Substitutions in a minibinder against a RimJ/RimL family N-acetyltransferase

The target is a protein N-acetyltransferase of the RimJ/RimL family from Actinomycetes.

Target sequence: MTLADIWPVRRLRVTTSALELAVPGEDELAELAIRAAAGIYDPQSRFLARSPVAGWESGPSPQAERSFLRYYWASLADWRPSRWNLVMAVKVDGACVGVQEIGAQDFGITGTVSTGSWIARRFQGRGHGKEMRAAILHLAFAGLGADRADSAAWSTNAPSLGVSWSLGYRSNGTTIRAFDGARQEQINLVLDRERWESHRDDIAIHGLGDEVLELMDVKRAASR

Starting minibinder sequence: SRAEARARARELAEALNRAADALEAGSDEAGEIMREVRDESVDRLSRYLESPGNPDDAEWVSSLSDEDLIRVYFQLFGDLL

This is the structural model for those sequences.
């Protein structure tokens, strides 16, 4: 019996023609920690419950890298069907360019996921943000049977907002936050299943079996 | 024609890339480039965002600073470069 037999979430992958989302192995996890420590301009990932936040506030190396690793390991240690956060490496041509997260609380009741992401600075502005969001929404709606996907972005984060608008999200109010000693406005974003128009035939989900669905509190829709 | 539309889209992306380089360098050329291409960039983004039927997208796009307009453009259309 292997670790992946015991924890089959490790086999979950989502692929598009352009990129892959996958649970990181050890070398990929180290690569992600280094990229997180090198700096990320999207502070939105700091305020989504499932995004790395500590790596941007850290002092000299390797303190920032350790903060990302602690965040990642906490997501595994704290996993319960009632409360889970899946942290996936985004891979383009074999390179880890960022993280795409998806999480839920009481998914079997709420049918609701939340997402967060970041892209390493040197890979930004290449269309990856939209592509990886489309991939994770396919997992949410087509794979897990979600009714709703939540997100958030700072009002000043025009690129992130542009991705959300292009995928059919709508504003669901605002929240005022303190961030780095300053007042920041967060725009809350929602995409209902009925408005999800980003379904694509080139997006494939791998490794989403019955045990993984149980670990995510997914109820079988066909049994109804 | 479709070929002409595609060629113009690439020309626009190249101009916006030069404007981004000029902004990063602190060059006054950024303002000159943006005066020439901003209106077309706003129009293209607005039409792109309207489909999925958000009628306020044109106003939001029009309100963006030149820097944010460039960032949104490449976030959505970065594959043109």
């Amino acid at each position: 019996m292997t670790l992946a037999d015991i924890w089959p979430v490790r086999r979950l992958r989502v692929t598009t023609s352009a990129l892959e989302l996958a649970v990181p192995g050890e070398d990929e996890l180290a690569e992600l920690a280094i990229r997180a420590a090198a700096g990320i301009y999207d502070p939105q990932s700091r305020f989504l419950a499932r995004s790395p936040v500590a790596g941007w506030e850290s002092g000299p190396s390797p303190q920032a890298e350790r903060s990302f690793l602690r965040y990642y390991w906490a997501s595994l240690a704290d996993w319960r069907p009632s409360r889970w956060n899946l942290v996936m490496a985004v891979k383009v041509d074999g390179a880890c360019v960022g993280v795409q997260e998806i999480g839920a609380q009481d998914f079997g009741i709420t049918g609701t996921v939340s997402t967060g992401s970041w892209i390493a600075r040197r890979f930004q502005g290449r269309g990856h943000g939209k592509e990886m969001r489309a991939a994770i929404l396919h997992l949410a709606f087509a794979g897990l049977g979600a009714d709703r996907a939540d997100s958030a972005a700072w009002s000043t984060n025009a690129p992130s907002l542009g991705v959300s608008w292009s995928l059919g999200y709508r504003s669901n109010g605002t929240t005022i936050r303190a961030f780095d000693g300053a007042r920041q406005e967060q725009i809350n974003l929602v995409l209902d299943r009925e408005r999800w128009e980003s379904h694509r035939d080139d997006i494939a989900i791998h490794g989403l079996g019955d045990e993984v669905l149980e670990l995510m509190d997914v109820k079988r829709a066909a049994s109804r | 024609s479709r070929a002409e539309a595609r060629a113009r889209a690439r020309e626009l992306a190249e101009a916006l890339n030069r404007a981004a380089d000029a902004l990063e360098a602190g060059s006054d050329e950024a303002g000159e480039i943006m005066r020439e291409v901003r209106d077309e960039s706003v129009d293209r983004l607005s039409r792109y965002l309207e489909s999925p039927g958000n009628p306020d997208d044109a106003e939001w796009v029009s309100s963006l600073s030149d820097e944010d307009l460039i960032r949104v453009y490449f976030q959505l259309f970065g594959d043109l470069l």

All structures and changes in binding described here are computed predictions, and none has been confirmed by measurement.

The first variant, D68W/F74N, alters helix 4 of the binder, where D68 rests against target A158 and F74 against target G125. The predicted binding outlook is strongly negative, and the starting design remains the running best. The variant has no reliable placement on the target, so the effect of added bulk at 68 cannot be separated from that of the lost ring at 74.

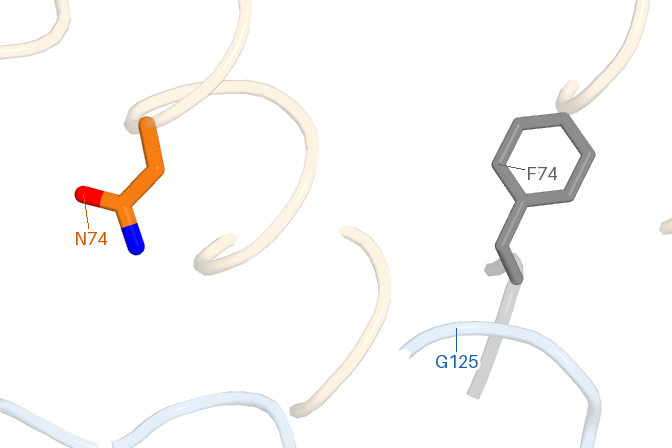
F74N beside target G125, overlaid on the earlier pose, with the old side chain gray, the new one orange and the target blue. Each close-up shows one of several predicted models, with close polar atoms joined by dashes; the description keeps to bonds found in a majority of the models.

Q75E replaces a helix 4 glutamine that lies against target P159 and V163. In this variant the binder's predicted hold is stronger, and it becomes the running best. E75 keeps both contacts and adds hydrogen bonds to the backbone of target G125 and G129. A carboxylate probably suits this glycine-rich stretch because both of its oxygens can accept hydrogen bonds from exposed backbone amides.

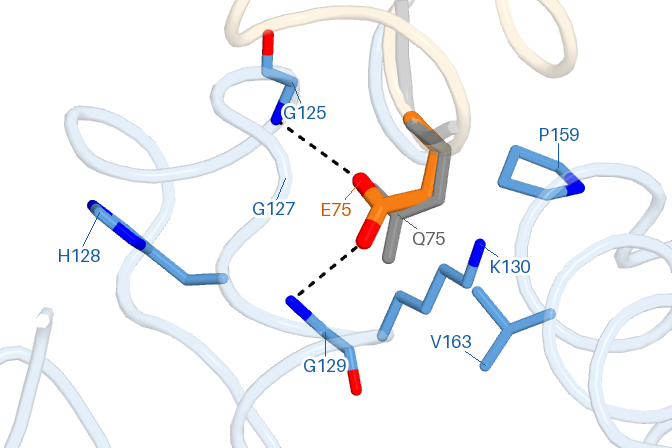
Q75E among target G125, G129, P159 and V163.

In E24Q/R71W, the helix 1 residue replaced, E24, touches target R46 and hydrogen-bonds to its backbone. R71, on helix 4, bonds to the backbone of target F47 and contacts F47, L48 and P159, close to the like charge of target R50. Modelled binding drops sharply, and the pair is set aside. No dependable complex emerges, leaving the responsible substitution unknown.

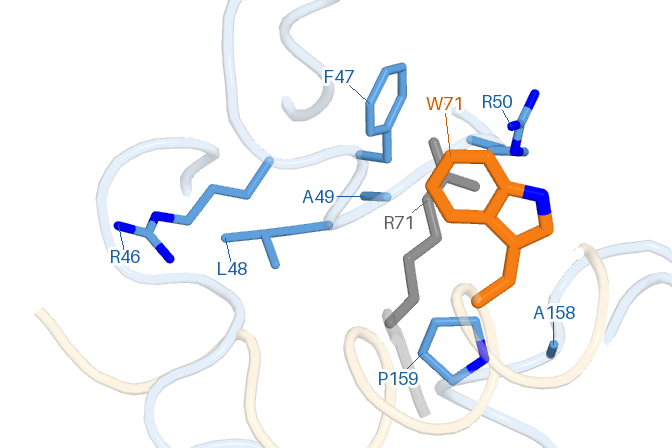
R71W overlaid on the earlier pose, near target F47, L48, R50 and P159.

E24W/R71V changes the same binder residues, which bond to the backbone of target R46 and F47 respectively. With these substitutions, the binder is expected to bind far more loosely, and neither is kept. Its position is again uncertain. The loss of two hydrogen-bonding side chains is a possible cause.

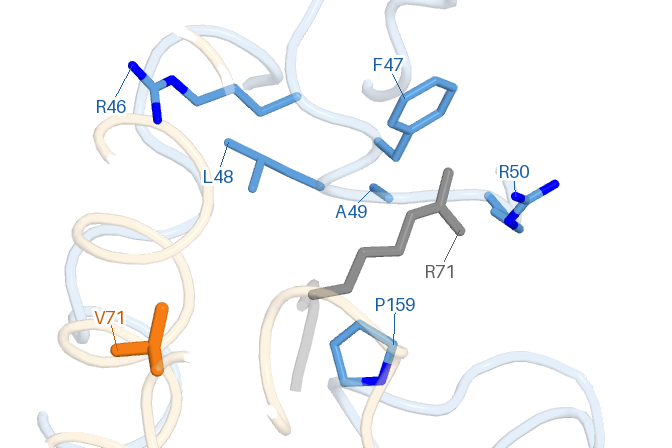
R71V overlaid on the earlier pose, near target R46, F47, R50 and P159.

N17D/R71F alters N17 on helix 1, which grazes target R46, along with the arginine lying against target F47, L48 and P159. The computed outlook is much poorer, and the running best stands. D17 finds no stable partner, while the binder shifts and F71 meets target G129, K130, V163 and L167. Binder Y48, L49 and E67 lose their contacts with target K130, S166 and F47 respectively, suggesting that the new arrangement costs more than it provides.

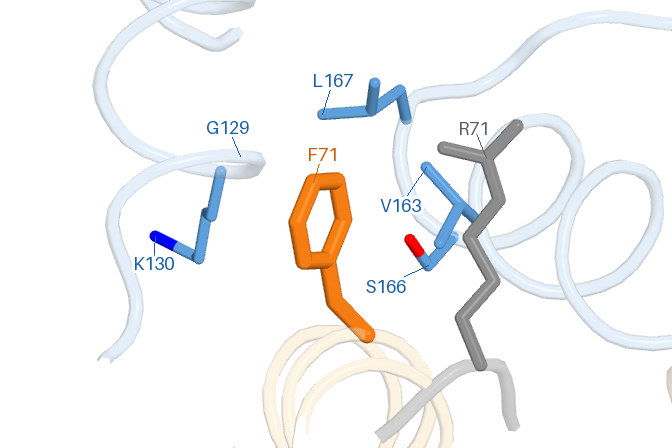
R71F near target G129, K130, V163 and L167, with the old binder overlaid on the new pose.

N17R/A20L enlarges two helix 1 residues that only brush target R46 and, in the case of A20, F47. The predicted hold is stronger, and both substitutions are carried forward. Neither new side chain touches the target steadily, and binder E67 and R71 lose contact with target F47. The contacts do not explain this gain.

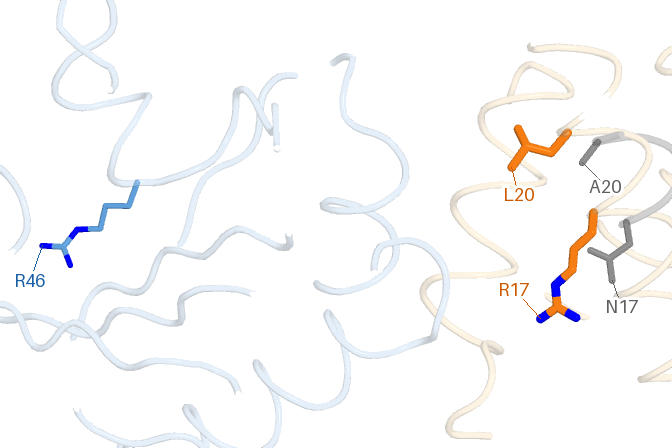
N17R and A20L with target R46.

E75L/L76R changes neighbors on helix 4. E75 bonds to the backbone of target G129 and touches P159 and V163, while L76 sits among target K130, G162, V163 and S166. Binding falls steeply in the model, and the variant is dropped. No credible pose results. Removing the carboxylate and placing a positive charge near target K130 could each contribute.

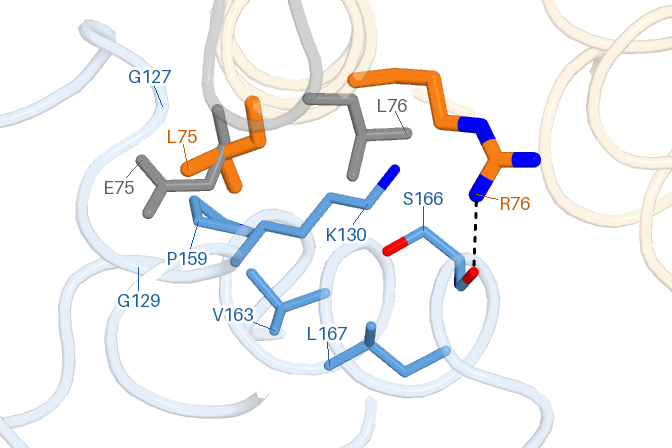
E75L and L76R with target G129, K130, P159, V163 and S166.

E75Q/G78S returns the glutamate bonded to target G129 to glutamine, and adds a side chain at G78, a helix 4 residue skimming target G125, R126 and G127. Once these changes are made, the binder is predicted to bind more loosely, so they are not retained. S78 touches target R126 and bonds to its backbone, but Q75 lacks the G129 bond, and binder F74 loses its contacts with target G125 and G127. The serine apparently cannot offset these losses.

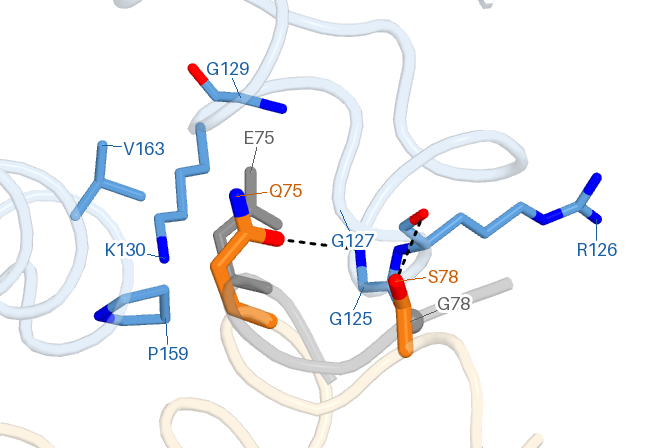
E75Q and G78S with target G125, R126, G127 and G129.

F74I/E75D shortens that same glutamate and replaces F74, which rests on target G125 and shares a backbone hydrogen bond with G127. The predicted outlook is strongly negative, leaving the running best unchanged. I74 keeps only the G125 contact, and D75 bonds to the G125 backbone without reaching target G129, P159 or V163. Charge alone may be insufficient at 75, although the β-branched isoleucine could also be responsible.

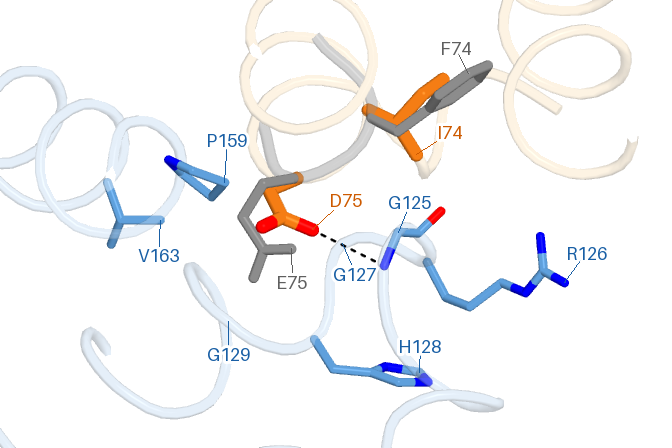
F74I and E75D with target G125, G127, G129, P159 and V163.

W60F/F77E changes W60 on helix 3, which covers target A158, L161, G162 and W165, and F77 on helix 4, which has no regular target partner. The modelled hold is weaker, and both original residues stay. F60 touches the same target residues, and E77 stays clear of the interface. Binder D79 gains a salt bridge to target K130, while F74 loses its backbone bond to target G127. The smaller ring may cover the patch less fully, or the glutamate may disturb the binder's own packing.

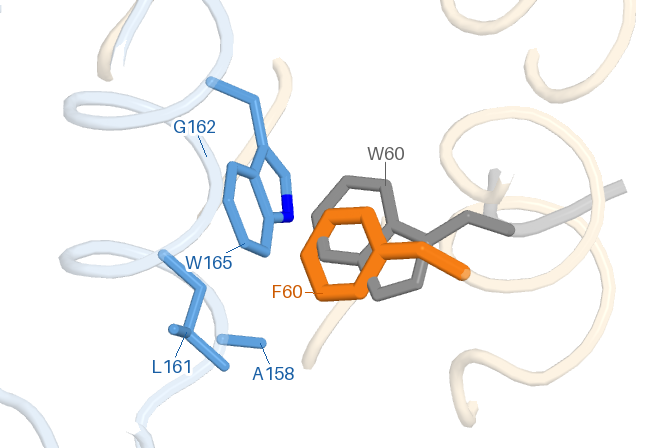
W60F against target A158, L161, G162 and W165.

R71W/F74L replaces an arginine that now only grazes target P159, and the phenylalanine engaging target G125 and G127. Predicted binding rises sharply, giving a new running best. W71 lies against target F47, R121, Q124 and G125, and L74 stays on G125 without the G127 bond. Binder R17 gains a hydrogen bond to the G125 backbone, while W60 loses contact with target G162. The broad indole plausibly fits this surface well. Since R71W fares poorly alongside E24Q before N17R/A20L is present, any benefit seems to depend on the surrounding residues.

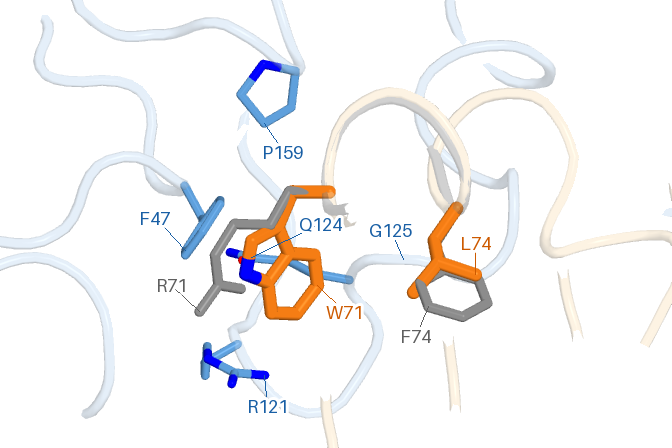
R71W and F74L with target F47, R121, Q124 and G125.

L74D/E75L reverses the order of a nonpolar and an acidic residue, where L74 touches target G125 and E75 bonds to the backbone of target G125 and G129. With this exchange, the binder is expected to bind much more loosely, and it is discarded. The complex cannot be modelled reliably. An acid one position earlier points elsewhere around the helix and probably cannot stand in for E75.

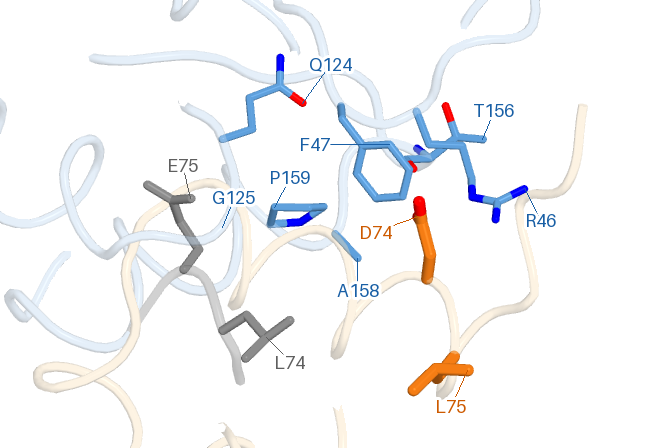
L74D and E75L overlaid on the earlier pose, near target F47, Q124, G125 and P159.

A9V enlarges a helix 1 residue with no lasting target contact. The computed outlook is neutral, and alanine is kept. The valine also stays away from the target, which probably accounts for the lack of effect.

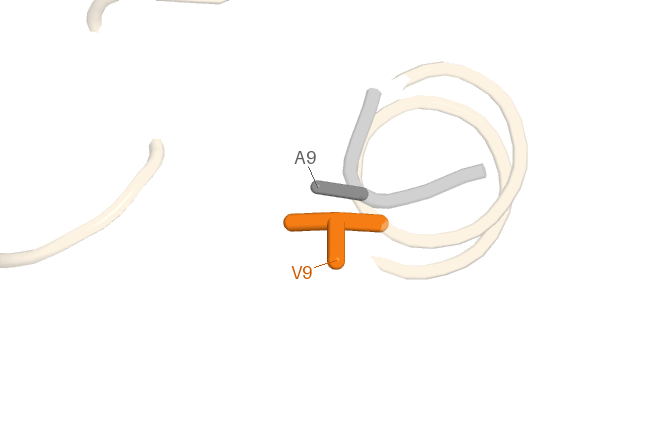
A9V, with no target residue close enough to be drawn.

L76Y replaces the leucine nestled among target K130, G162, V163 and S166, whose backbone also hydrogen-bonds to K130. The predicted hold is much weaker, so leucine stays. Y76 retains the K130 and S166 interactions but leaves G162 and V163. Binder Y48 loses its bond to target K130, although W60 regains contact with target G162. The tyrosine seems too large for the shallow site that leucine fills.

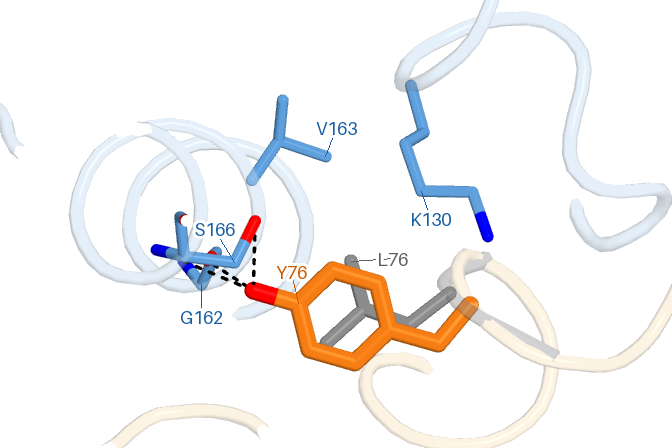
L76Y with target K130, G162, V163 and S166.

N54F/D57A alters a loop asparagine and a helix 3 aspartate, neither in regular contact with the target. Binding rises in the model, and the pair joins the running best. F54 reaches target W165, A57 remains out of contact, and binder L76 no longer lies against target K130. Aromatic packing at the edge of the interface is a plausible cause, though the two substitutions are not tested separately.

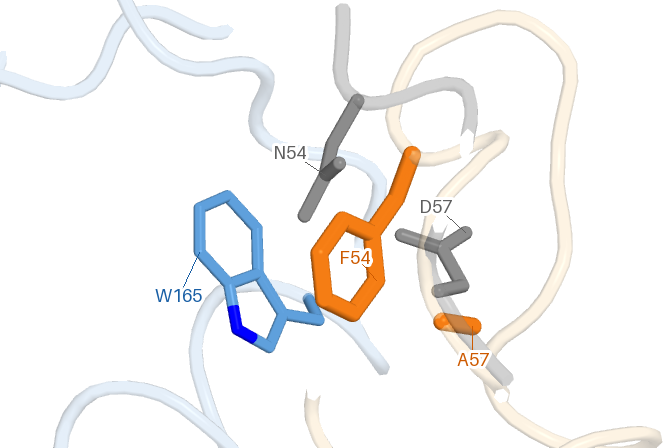
N54F and D57A with target W165.

G53N/D79H changes a loop glycine that brushes target R170, S171 and R195, and a helix 4 aspartate whose backbone bonds to that of target R126. With both in place, the binder is predicted to bind about as before, and the running best stands. N53 touches target R170 and bonds to the G168 backbone, without evident benefit. H79 preserves the R126 bond, as is reasonable for an interaction between main chains.

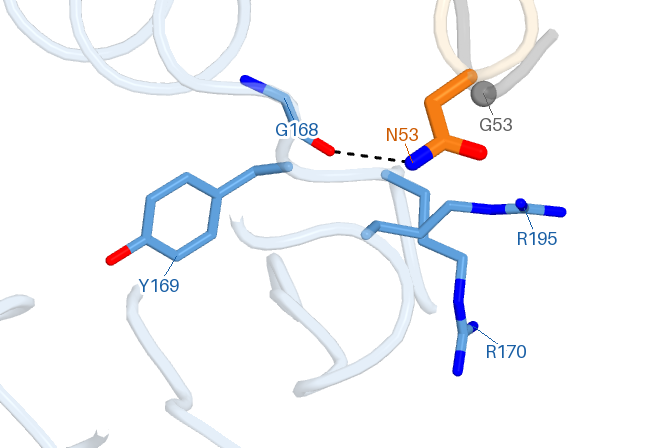
G53N near target G168, Y169, R170 and R195.

Y48M removes a helix 2 tyrosine that hydrogen-bonds to target K130. The predicted outlook is neutral, and tyrosine is retained. M48 makes only glancing contact with target K130 and S166. The hydrogen bond therefore appears to contribute little, perhaps because water serves the lysine equally well.

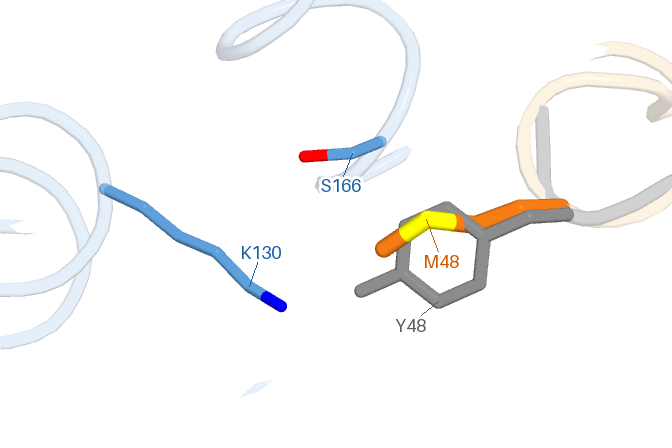
Y48M beside target K130 and S166.

P52V/V72M replaces a loop proline that grazes target R195 and a helix 4 valine resting on target A158. The modelled hold is far weaker, and neither substitution is kept. V52 meets target S166, M72 moves onto target P159 and G162, and binder L64 and L76 gain interactions with target A158 and K130 respectively. However, binder L49 leaves target W165 and S166, and Y48 loses its bond to target K130. Either the longer methionine or a more flexible loop may displace helix 2.

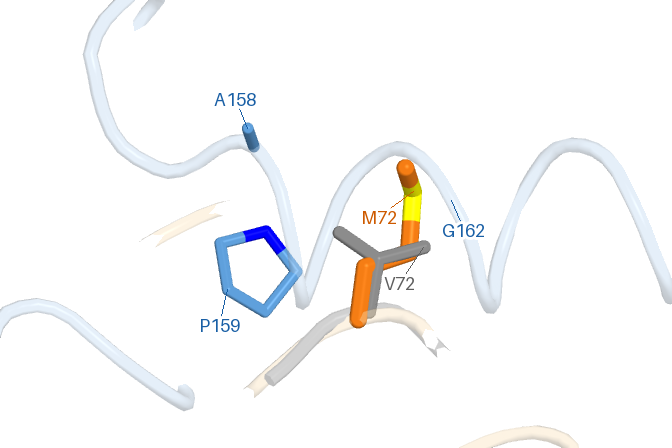
V72M with target A158, P159 and G162.

The best design overall carries N17R/A20L/N54F/D57A/R71W/F74L/Q75E. It is predicted to bind far better than the start, and its interface is modelled with confidence.

Final sequence: SRAEARARARELAEALRRALDALEAGSDEAGEIMREVRDESVDRLSRYLESPGFPDAAEWVSSLSDEDLIWVYLELFGDLL

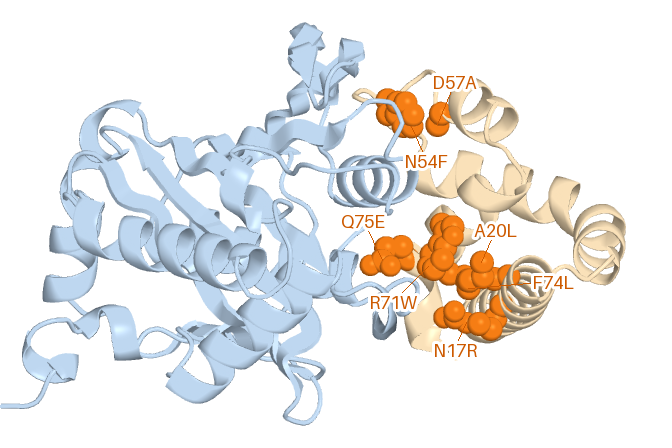
The final complex, with the target pale blue, the binder pale orange and the side chains that differ from the start as orange spheres.

The predictions favor a binder that engages both the target's loop from Q124 to G127 and its helix from A158 to S166. The clearest preference is for glutamate at binder position 75, where it can bond to the backbone of target G125 and G129. Variants with glutamine, aspartate or leucine there all rank lower, though only glutamine is compared in isolation. Beside it, tryptophan at 71 and leucine at 74 are favored as a pair, in a binder that also carries R17, L20 and E24.

Against the target helix, the predictions favor nonpolar side chains of suitable size: leucine at 76, valine at 72, tryptophan at 60, and L49 and F54 against target W165, with F54 tested only alongside A57. Binder positions 9, 48, 53 and 79 tolerate the substitutions tried, and an extra peripheral hydrogen bond need not help. The models argue against tyrosine at 76 and, less certainly because the changes come in pairs, against arginine at 76, polar residues at 74 and methionine at 72.